Interviewer: The starting design is an 89-residue minibinder against a short-chain dehydrogenase/reductase (SDR) from leotiomyceta.

The target sequence is: MAAWNTFVPTIHHTTYASISETNPRLRCDGRVIFITGGGRGVGRAIAKSFAIAQAEGLFIIGRSEQDLQETLKEIAALNQVSEGKIKLAYHKADILDPEAVSAAYAAAIATFGRIDVLVQNAGYLDDHLSITKSNPDDYWRCFEVNVKGGLNVIRGFLETDPKAGATIINIGSGAGHIPYIPGYSAYSASKLSLAKIVEYVQHENPQLRVFNINPGAIATDMQAKAGDLAATDEIGLPGSFCVWLVSTEDADSFKGRFLWSNWDVDELVERADDIQSQNLLVHGLNGL

The binder starts as: STADLDVTFDFDKLEKSGDIILHVEINRDPDRIVYDFTTKNGREIEIEIEDTDDGLTLRVETDKGIKDLKTDDDRITYDGDEFSVTVTR

Co-folded model of the target and the binder:
Amino acid sequence: MAAWNTFVPTIHHTTYASISETNPRLRCDGRVIFITGGGRGVGRAIAKSFAIAQAEGLFIIGRSEQDLQETLKEIAALNQVSEGKIKLAYHKADILDPEAVSAAYAAAIATFGRIDVLVQNAGYLDDHLSITKSNPDDYWRCFEVNVKGGLNVIRGFLETDPKAGATIINIGSGAGHIPYIPGYSAYSASKLSLAKIVEYVQHENPQLRVFNINPGAIATDMQAKAGDLAATDEIGLPGSFCVWLVSTEDADSFKGRFLWSNWDVDELVERADDIQSQNLLVHGLNGL
Amino acid sequence: STADLDVTFDFDKLEKSGDIILHVEINRDPDRIVYDFTTKNGREIEIEIEDTDDGLTLRVETDKGIKDLKTDDDRITYDGDEFSVTVTR
């Protein structure tokens, strides 16, 4: 059985030419991107990648108004964009509050007229203790944020009645399907749960483009909480991969599947028929 | 060209006065960048930067007026009552 790091011959830890958001073949012109957890970490980096790729609009949400403003200021200061027009806006919202999520979608539509791409990135990592040593409330907070919160975001987006071809990218985790990691039962189970729900979203909405991704092991506040896991990947990698998912028809072969940002996209496309015929990259029980 | 400019915004004074940035539109050409900020209190702030053979210019327009700055040097700063902007070549 192939491990994640042998699924394709080439594994990337940084942005490369085929997914570079400065690649003219990967422009996101005319697209409006909605990102949860956009105030810091991976979500901020994804927002910057879409700005570099010339998205028409970016709407970011999070719990910290200060962090969201900082993301807007960092994007306003970017110098990788030589020409074009972009509109940036934010809305303070906690994804655990479905009325706040609905209000954020309404604000985004009032601002831009539409939403073409949802990036569900907001998440939570517990203290990663063994089950009997964990704080039960901290343990359950993984499920509250990663499952209930993630579902609030996705359901809210679907209720806006997105156009055919609209994209949903769930920022998942390989922790949901790789071998046992001590202390990760809450995080692993919560990330697996939402990833499975996202598969159902694709089945129920064949007109949409729905993806789960592993963003990589990135040095963020969440990764620092992880302790023993080393940050092996540059923060720009998941954003470049998201730009590729949005901007190419080649990604359509992988709708409803779980992809790792580390996989070389050209080699992944070479496996498209194999992935489809064997129904690979979906969550299931081995041996069945 | 504007591709190599480093632009820094400091809105701390605006925040102390109880206002915050909500939206920004950014329009870039090779020689010119225009920022259109909208605040929570409905204020409009326009910042225009040009980098041409004639030098580096910075124009700041608010409801309180217009300030035009120009330099032959590599750095220009607007330090106003509500915010500051620094542009470095």
């Amino acid at each position: 059985m192939a491990a994640w790091n042998t699924f394709v011959p080439t594994i990337h830890h940084t942005t490369y030419a085929s997914i570079s958001e400065t690649n003219p073949r990967l422009r996101c012109d005319g697209r409006v991107i909605f990102i949860t957890g956009g105030g810091r970490g991976v979500g901020r980096a994804i927002a910057k990648s879409f700005a570099i790729a010339q998205a028409e609009g970016l709407f970011i949400i999070g719990r910290s108004e200060q962090d969201l403003q900082e993301t807007l200021k960092e994007i306003a200061a970017l110098n990788q964009v030589s020409e074009g027009k972009i509109k940036l806006a934010y809305h303070k919202a906690d994804i655990l509050d479905p009325e706040a999520v609905s209000a954020a979608y309404a604000a985004a539509i009032a601002t831009f007229g539409r939403i073409d791409v949802l990036v569900q990135n907001a998440g939570y990592l517990d203290d990663h203790l063994s089950i009997t040593k964990s704080n039960p409330d901290d343990y359950w907070r993984c499920f509250e944020v990663n499952v209930k919160g993630g579902l609030n975001v996705i359901r809210g987006f679907l209720e806006t009645d997105p156009k055919a071809g609209a994209t949903i990218i769930n920022i998942g985790s390989g922790a949901g399907h790789i071998p046992y990691i001590p202390g990760y039962s809450a995080y692993s189970a919560s990330k697996l749960s939402l990833a499975k729900i996202v598969e159902y979203v694709q089945h129920e909405n064949p007109q949409l483009r729905v993806f789960n991704i592993n963003p990589g092991a990135i040095a963020t506040d969440m990764q620092a909480k992880a302790g023993d896991l080393a940050a092996t990947d540059e923060i720009g990698l998941p954003g470049s991969f998201c730009v590729w998912l949005v901007s190419t028809e080649d990604a359509d072969s992988f709708k409803g599947r779980f992809l790792w940002s580390n996989w070389d996209v050209d080699e992944l496309v070479e496996r498209a028929d194999d992935i489809q015929s064997q129904n690979l990259l979906v969550h299931g029980l081995n041996g069945l | 060209s504007t591709a190599d400019l480093d632009v820094t915004f400091d809105f701390d004074k605006l925040e102390k006065s109880g206002d915050i940035i909500l939206h920004v539109e950014i329009n870039r050409d090779p020689d010119r960048i225009v920022y259109d900020f909208t605040t929570k209190n409905g204020r409009e702030i326009e910042i225009e930067i040009e980098d041409t053979d004639d030098g580096l210019t910075l124009r700041v327009e608010t409801d309180k007026g217009i300030k035009d700055l120009k330099t032959d040097d590599d750095r220009i700063t607007y330090d106003g009552d509500e915010f500051s902007v620094t542009v470095t070549r």

How does it sit?

Designer: Its second strand runs along a target strand, with binder Val24, Ile26 and Arg28 forming backbone hydrogen bonds to target Leu88, Ile86 and Gly84. Beside that pairing lies a target helix, where binder Phe9 and Tyr35 cover Ala76, Phe11 meets Lys73, and Ile20 rests against Glu65 and Gln69. All structures and outcomes here are computed rather than measured, with binding changes reflecting how a structure prediction model rates each variant's interface.

Interviewer: The first step is Leu22Lys/Pro30Lys in the binder. What happens?

Designer: Predicted binding is stronger, and this becomes the working design. On the second strand, Leu22 only grazes the target, whereas Lys22 lies against target Tyr90. In the loop after that strand, Lys30 gains a backbone hydrogen bond to target Glu83, perhaps because lysine has the backbone NH that proline lacks. Binder Lys40 also gains a salt bridge to target Glu65. Neither replacement can take the credit alone.

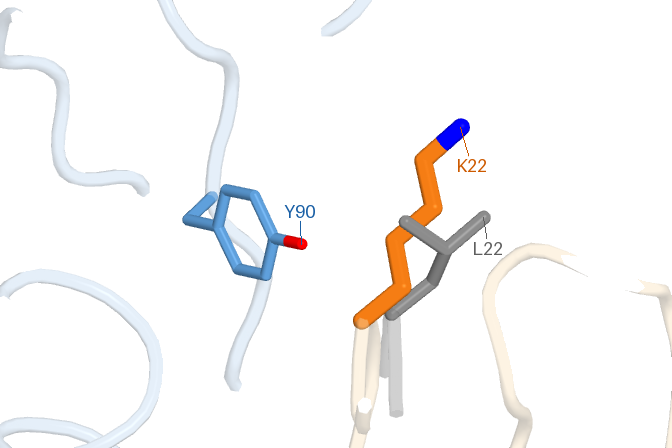
Leu22Lys beside target Tyr90, with the old side chain gray, the new one orange and target residues blue. The close-ups each come from a single predicted structure, whose polar contacts are dashed; the discussion ignores those that don't recur across predictions.

Interviewer: What about Arg28Val, on the second strand?

Designer: It is far less likely to bind, by the model. Arg28 hydrogen-bonds to the backbone of target Leu78 and Val81, while the valine variant has no reliable placement. A short, nonpolar side chain presumably cannot replace arginine's reach into that target loop.

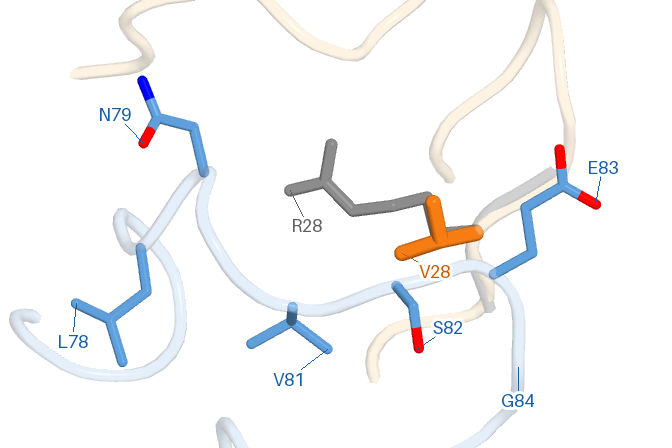
Arg28Val laid onto the earlier pose, near target Leu78, Val81 and Gly84.

Interviewer: And Phe9Glu/Ile20Leu?

Designer: Predicted affinity is lower. On the first strand, Phe9 covers target Ala76, but Glu9 finds no lasting partner, and binder Phe11 loses target Lys73. Leu20 keeps the contacts of Ile20. A carboxylate seems a poor cover for alanine's methyl group, though this step doesn't separate the replacements.

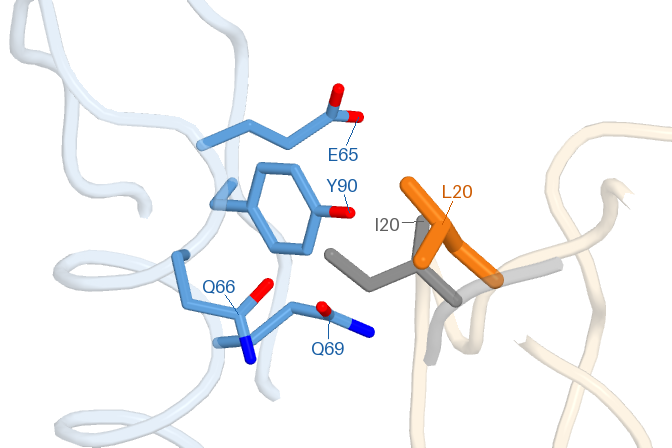
Ile20Leu near target Glu65 and Gln69.

Interviewer: How does Glu15Ile/Lys30Asp fare?

Designer: It is expected to hurt a great deal. Glu15, in the binder's first helix, hydrogen-bonds to target Gln69, which isoleucine's side chain cannot do. Asp30 gives up the backbone bond to target Glu83 and brings a negative charge close to it. The lost bonds, the repulsion or both could be responsible.

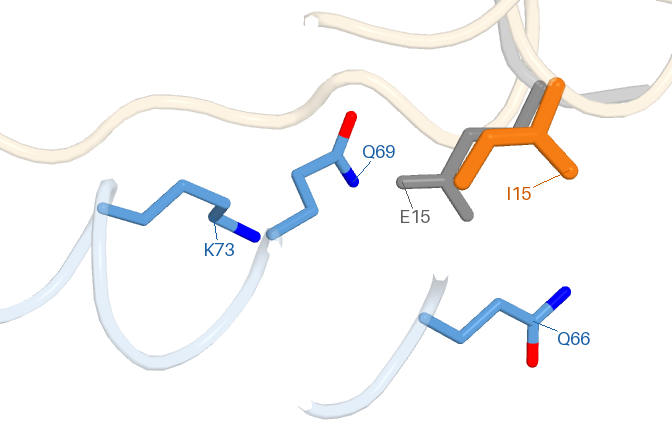
Glu15Ile with target Gln66, Gln69 and Lys73.

Interviewer: What does Ile20Leu/Val24Pro do?

Designer: Predicted binding is much weaker, and the model cannot place the binder with confidence. Val24 normally pairs with the backbone of target Leu88. Proline has no amide hydrogen and fits poorly within a strand, so I suspect it more than the conservative loop replacement at 20.

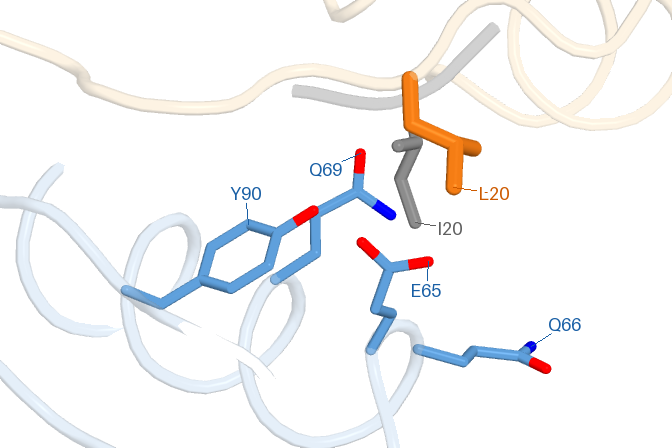
Ile20Leu overlaid on the earlier pose, beside target Glu65 and Gln69.

Interviewer: And Phe9Tyr/Lys22Arg?

Designer: That pair has far lower predicted affinity. Yet Tyr9 still sits on target Ala76 and Arg22 on target Tyr90, as their predecessors do. The contacts don't explain the drop.

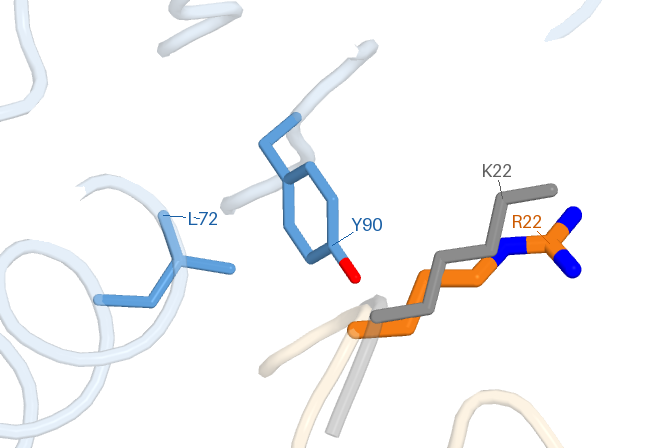
Lys22Arg near target Leu72 and Tyr90.

Interviewer: What comes of Val7Ile/His23Met?

Designer: It is expected to help, and both replacements join the working design. On the second strand, His23 touches target Ala89, while Met23 spans Ala89 and Lys87. Its flexible, nonpolar chain may suit the alanine and the hydrocarbon stem of the lysine. Position 7, on the first strand, only brushes target Ala77 either way, but an indirect contribution is possible. Binder Leu5 also gains a backbone hydrogen bond to target Asn79.

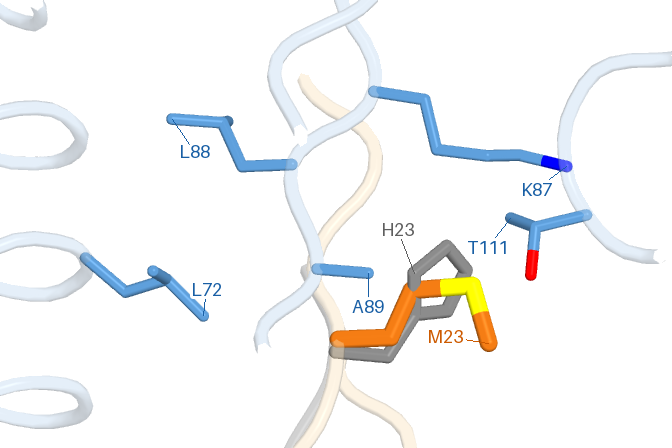
His23Met among target Lys87, Leu88 and Ala89.

Interviewer: How about Val24Trp/Arg28Leu?

Designer: By the model, this is much less likely to bind. Trp24 keeps its pairing with target Leu88 and adds contact with Leu72 and Tyr90, but binder Lys22 loses its backbone bond to Tyr90. Leu28 stays paired with target Gly84 yet lacks arginine's hydrogen bond to Leu78. Crowding at 24 and the missing polar group at 28 are both plausible causes.

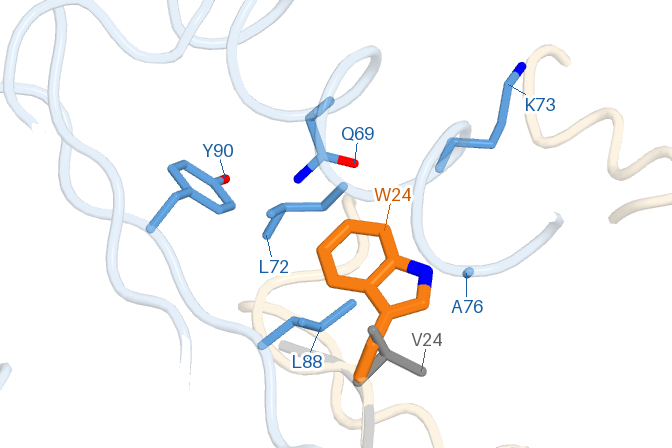
Val24Trp with target Leu72, Leu88 and Tyr90.

Interviewer: What is the result of Ala3Leu/Glu25Ala?

Designer: Predicted affinity is sharply lower. In the working design, Ala3, near the binder's N terminus, hardly reaches target Asn79, while Glu25 on the second strand forms a salt bridge with target Lys85 and leans on Lys87. The variant has no dependable pose. Removing the acid beside those lysines may matter, though Leu3 could contribute.

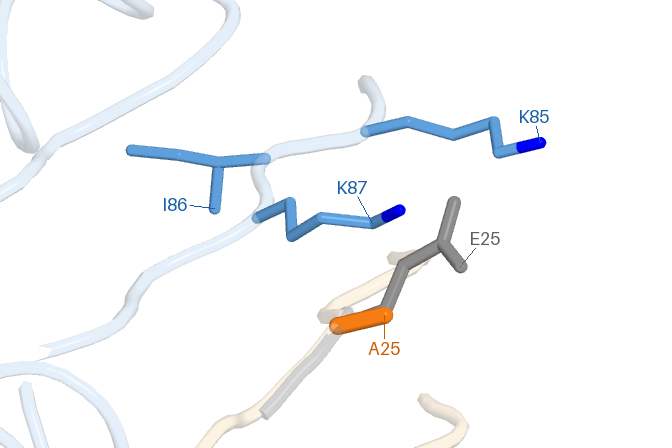
Glu25Ala laid onto the earlier pose, next to target Lys85, Ile86 and Lys87.

Interviewer: And Ile20Leu by itself?

Designer: Predicted binding is stronger, so Leu20 enters the working design. It rests on target Glu65 and Gln69 as isoleucine does, while neighboring binder Ile21 gains a backbone hydrogen bond to target Tyr90 and Ile26 loses contact with target Leu88. Moving the side chain's branch away from the backbone may let the loop settle. This points toward Phe9Glu and Val24Pro as the trouble in the earlier pairs, although the background differs.

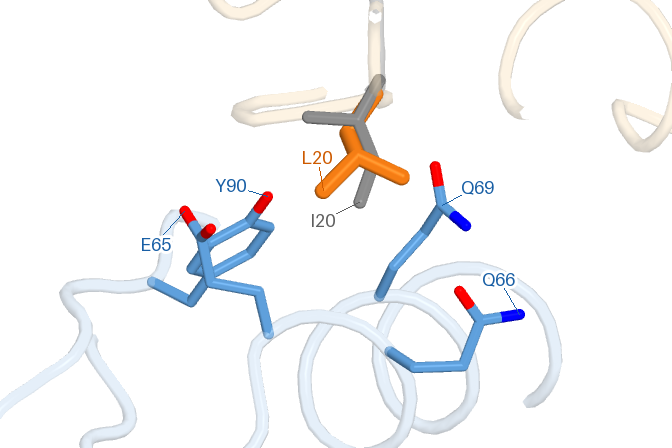
Ile20Leu with target Glu65, Gln69 and Tyr90.

Interviewer: What happens with Ala3Phe/Phe9Tyr?

Designer: It is expected to hurt. Ala3 now pairs with the backbone of target Gln80, and Phe3 trades that for contact with Ser82 and Glu83. Binder Arg28 and Lys30 lose contacts with that same loop, so the ring may be displacing them. Tyr9 adds a hydrogen bond to the backbone of target Ala76, yet both variants carrying it fall behind, without isolating its effect.

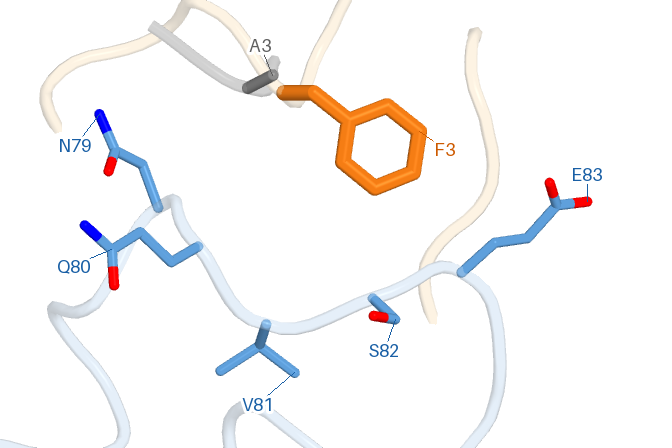
Ala3Phe beside target Gln80, Ser82 and Glu83.

Interviewer: And Val24Ile/Arg28Tyr?

Designer: Predicted affinity is about the same, so the working design stays. Both positions keep their backbone pairing. Ile24 adds contact with target Leu72 and Ala76, while Tyr28 loses the bond to target Leu78 but lies along Val81, Glu83 and Gly84. Gains and losses may cancel, or both replacements may simply be tolerated.

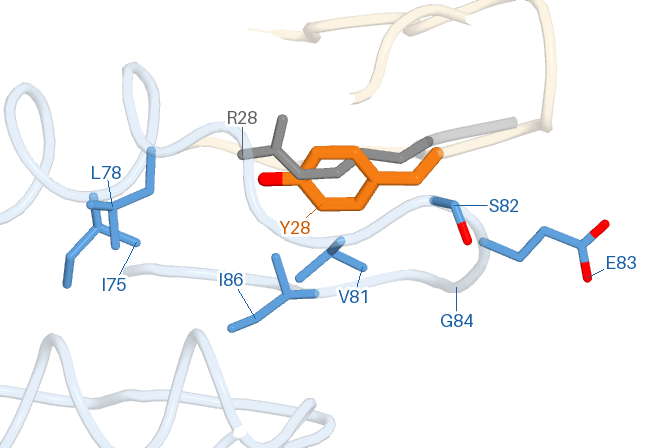
Arg28Tyr near target Leu78, Val81, Glu83 and Gly84.

Interviewer: What does Glu25Pro give?

Designer: Much weaker predicted binding. Glu25 lies against target Lys87, and with proline there the model finds no convincing arrangement. The position sits between the paired binder residues Val24 and Ile26, so proline probably distorts the strand as well as removing a side chain contact.

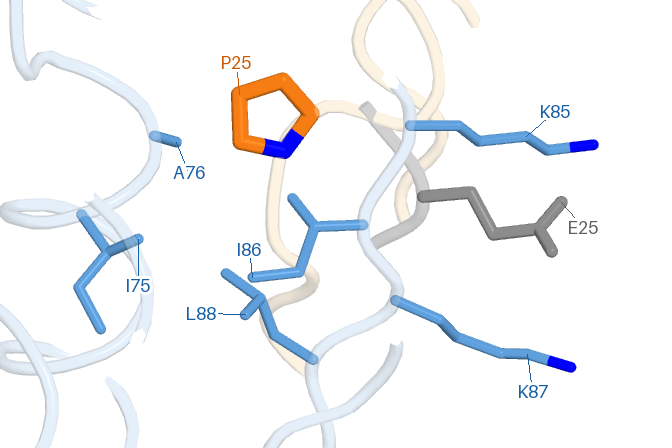
Glu25Pro overlaid on the earlier pose, by target Lys85, Ile86 and Lys87.

Interviewer: How does Leu20Ile/Val24Trp compare?

Designer: It is far less likely to bind, according to the model. Ile20 keeps the same partners but undoes a favorable replacement. Trp24 reaches beyond target Leu88 to Leu72, Lys73 and Ala76, while binder Phe11 loses Lys73 and Ile21 loses contacts with target Gln69 and Tyr90. Both tryptophan variants shed neighboring contacts, which suggests the ring is too bulky here.

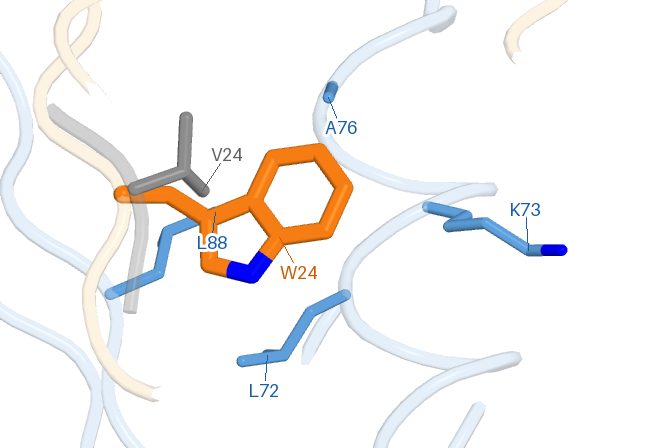
Val24Trp among target Leu72, Lys73, Ala76 and Leu88.

Interviewer: What about Asp29Leu/Lys30Ile?

Designer: Predicted binding is essentially unchanged, and neither is kept. At the end of the second strand, Leu29 removes a negative charge near target Glu83 but scarcely contacts it. Ile30 preserves the backbone bond to Glu83 and also rests against it. That bond apparently doesn't need lysine, and easing the repulsion brings no evident gain in this pair.

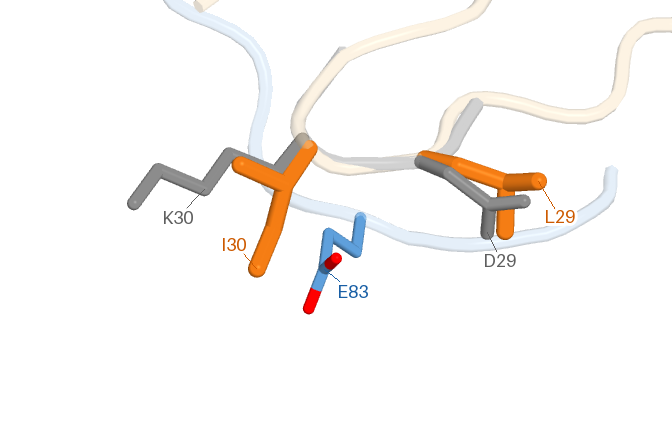
Asp29Leu/Lys30Ile beside target Glu83.

Interviewer: And Glu25Tyr?

Designer: It is expected to make little difference, so Glu25 stays. Where glutamate touches target Lys87, tyrosine spreads over Lys85, Ile86 and Lys87. A negative charge thus seems dispensable. Given the alanine and proline variants, what may count is a strand-compatible residue long enough to lie along the lysines.

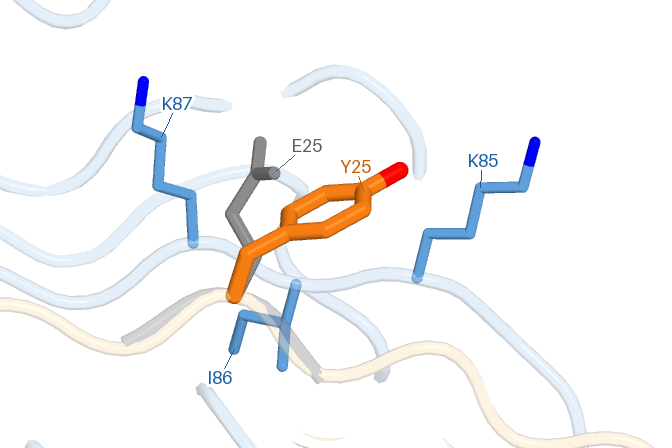
Glu25Tyr with target Lys85, Ile86 and Lys87.

Interviewer: Which design comes out best overall?

Designer: The one carrying Val7Ile/Ile20Leu/Leu22Lys/His23Met/Pro30Lys. Its predicted binding is far stronger than the starting design's, and its interface is modelled with confidence.

Its sequence is: STADLDITFDFDKLEKSGDLIKMVEINRDKDRIVYDFTTKNGREIEIEIEDTDDGLTLRVETDKGIKDLKTDDDRITYDGDEFSVTVTR

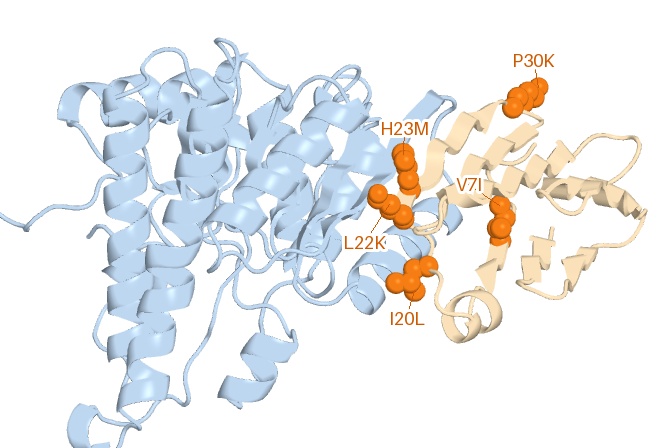
The final complex, with the target pale blue, the binder pale orange and side chains that differ from the start as orange spheres.

Interviewer: So what does this target want from a binder?

Designer: The predictions favor an intact strand pairing, with binder positions 22, 24, 26 and 28 bonded to the backbone of target Tyr90, Leu88, Ile86 and Gly84. Along that strand they favor a modest hydrophobic residue at 24, valine or perhaps isoleucine, and a long side chain at 25, glutamate or tyrosine. Position 28 does well with arginine reaching the target loop, or tyrosine when paired with Ile24. Lys22 and Met23 belong to the best design, though each arrives with a second replacement.

Against the target helix, the predictions favor leucine at binder position 20, and the best design retains Phe9, Phe11 and Tyr35 as aromatic cover, with Glu15 and Lys40 as polar partners. They disfavor proline within the paired strand and valine at 28. On the less certain evidence of paired replacements, they also argue against tryptophan at 24, glutamate or tyrosine at 9, bulk at 3, and an acid at 30 beside target Glu83.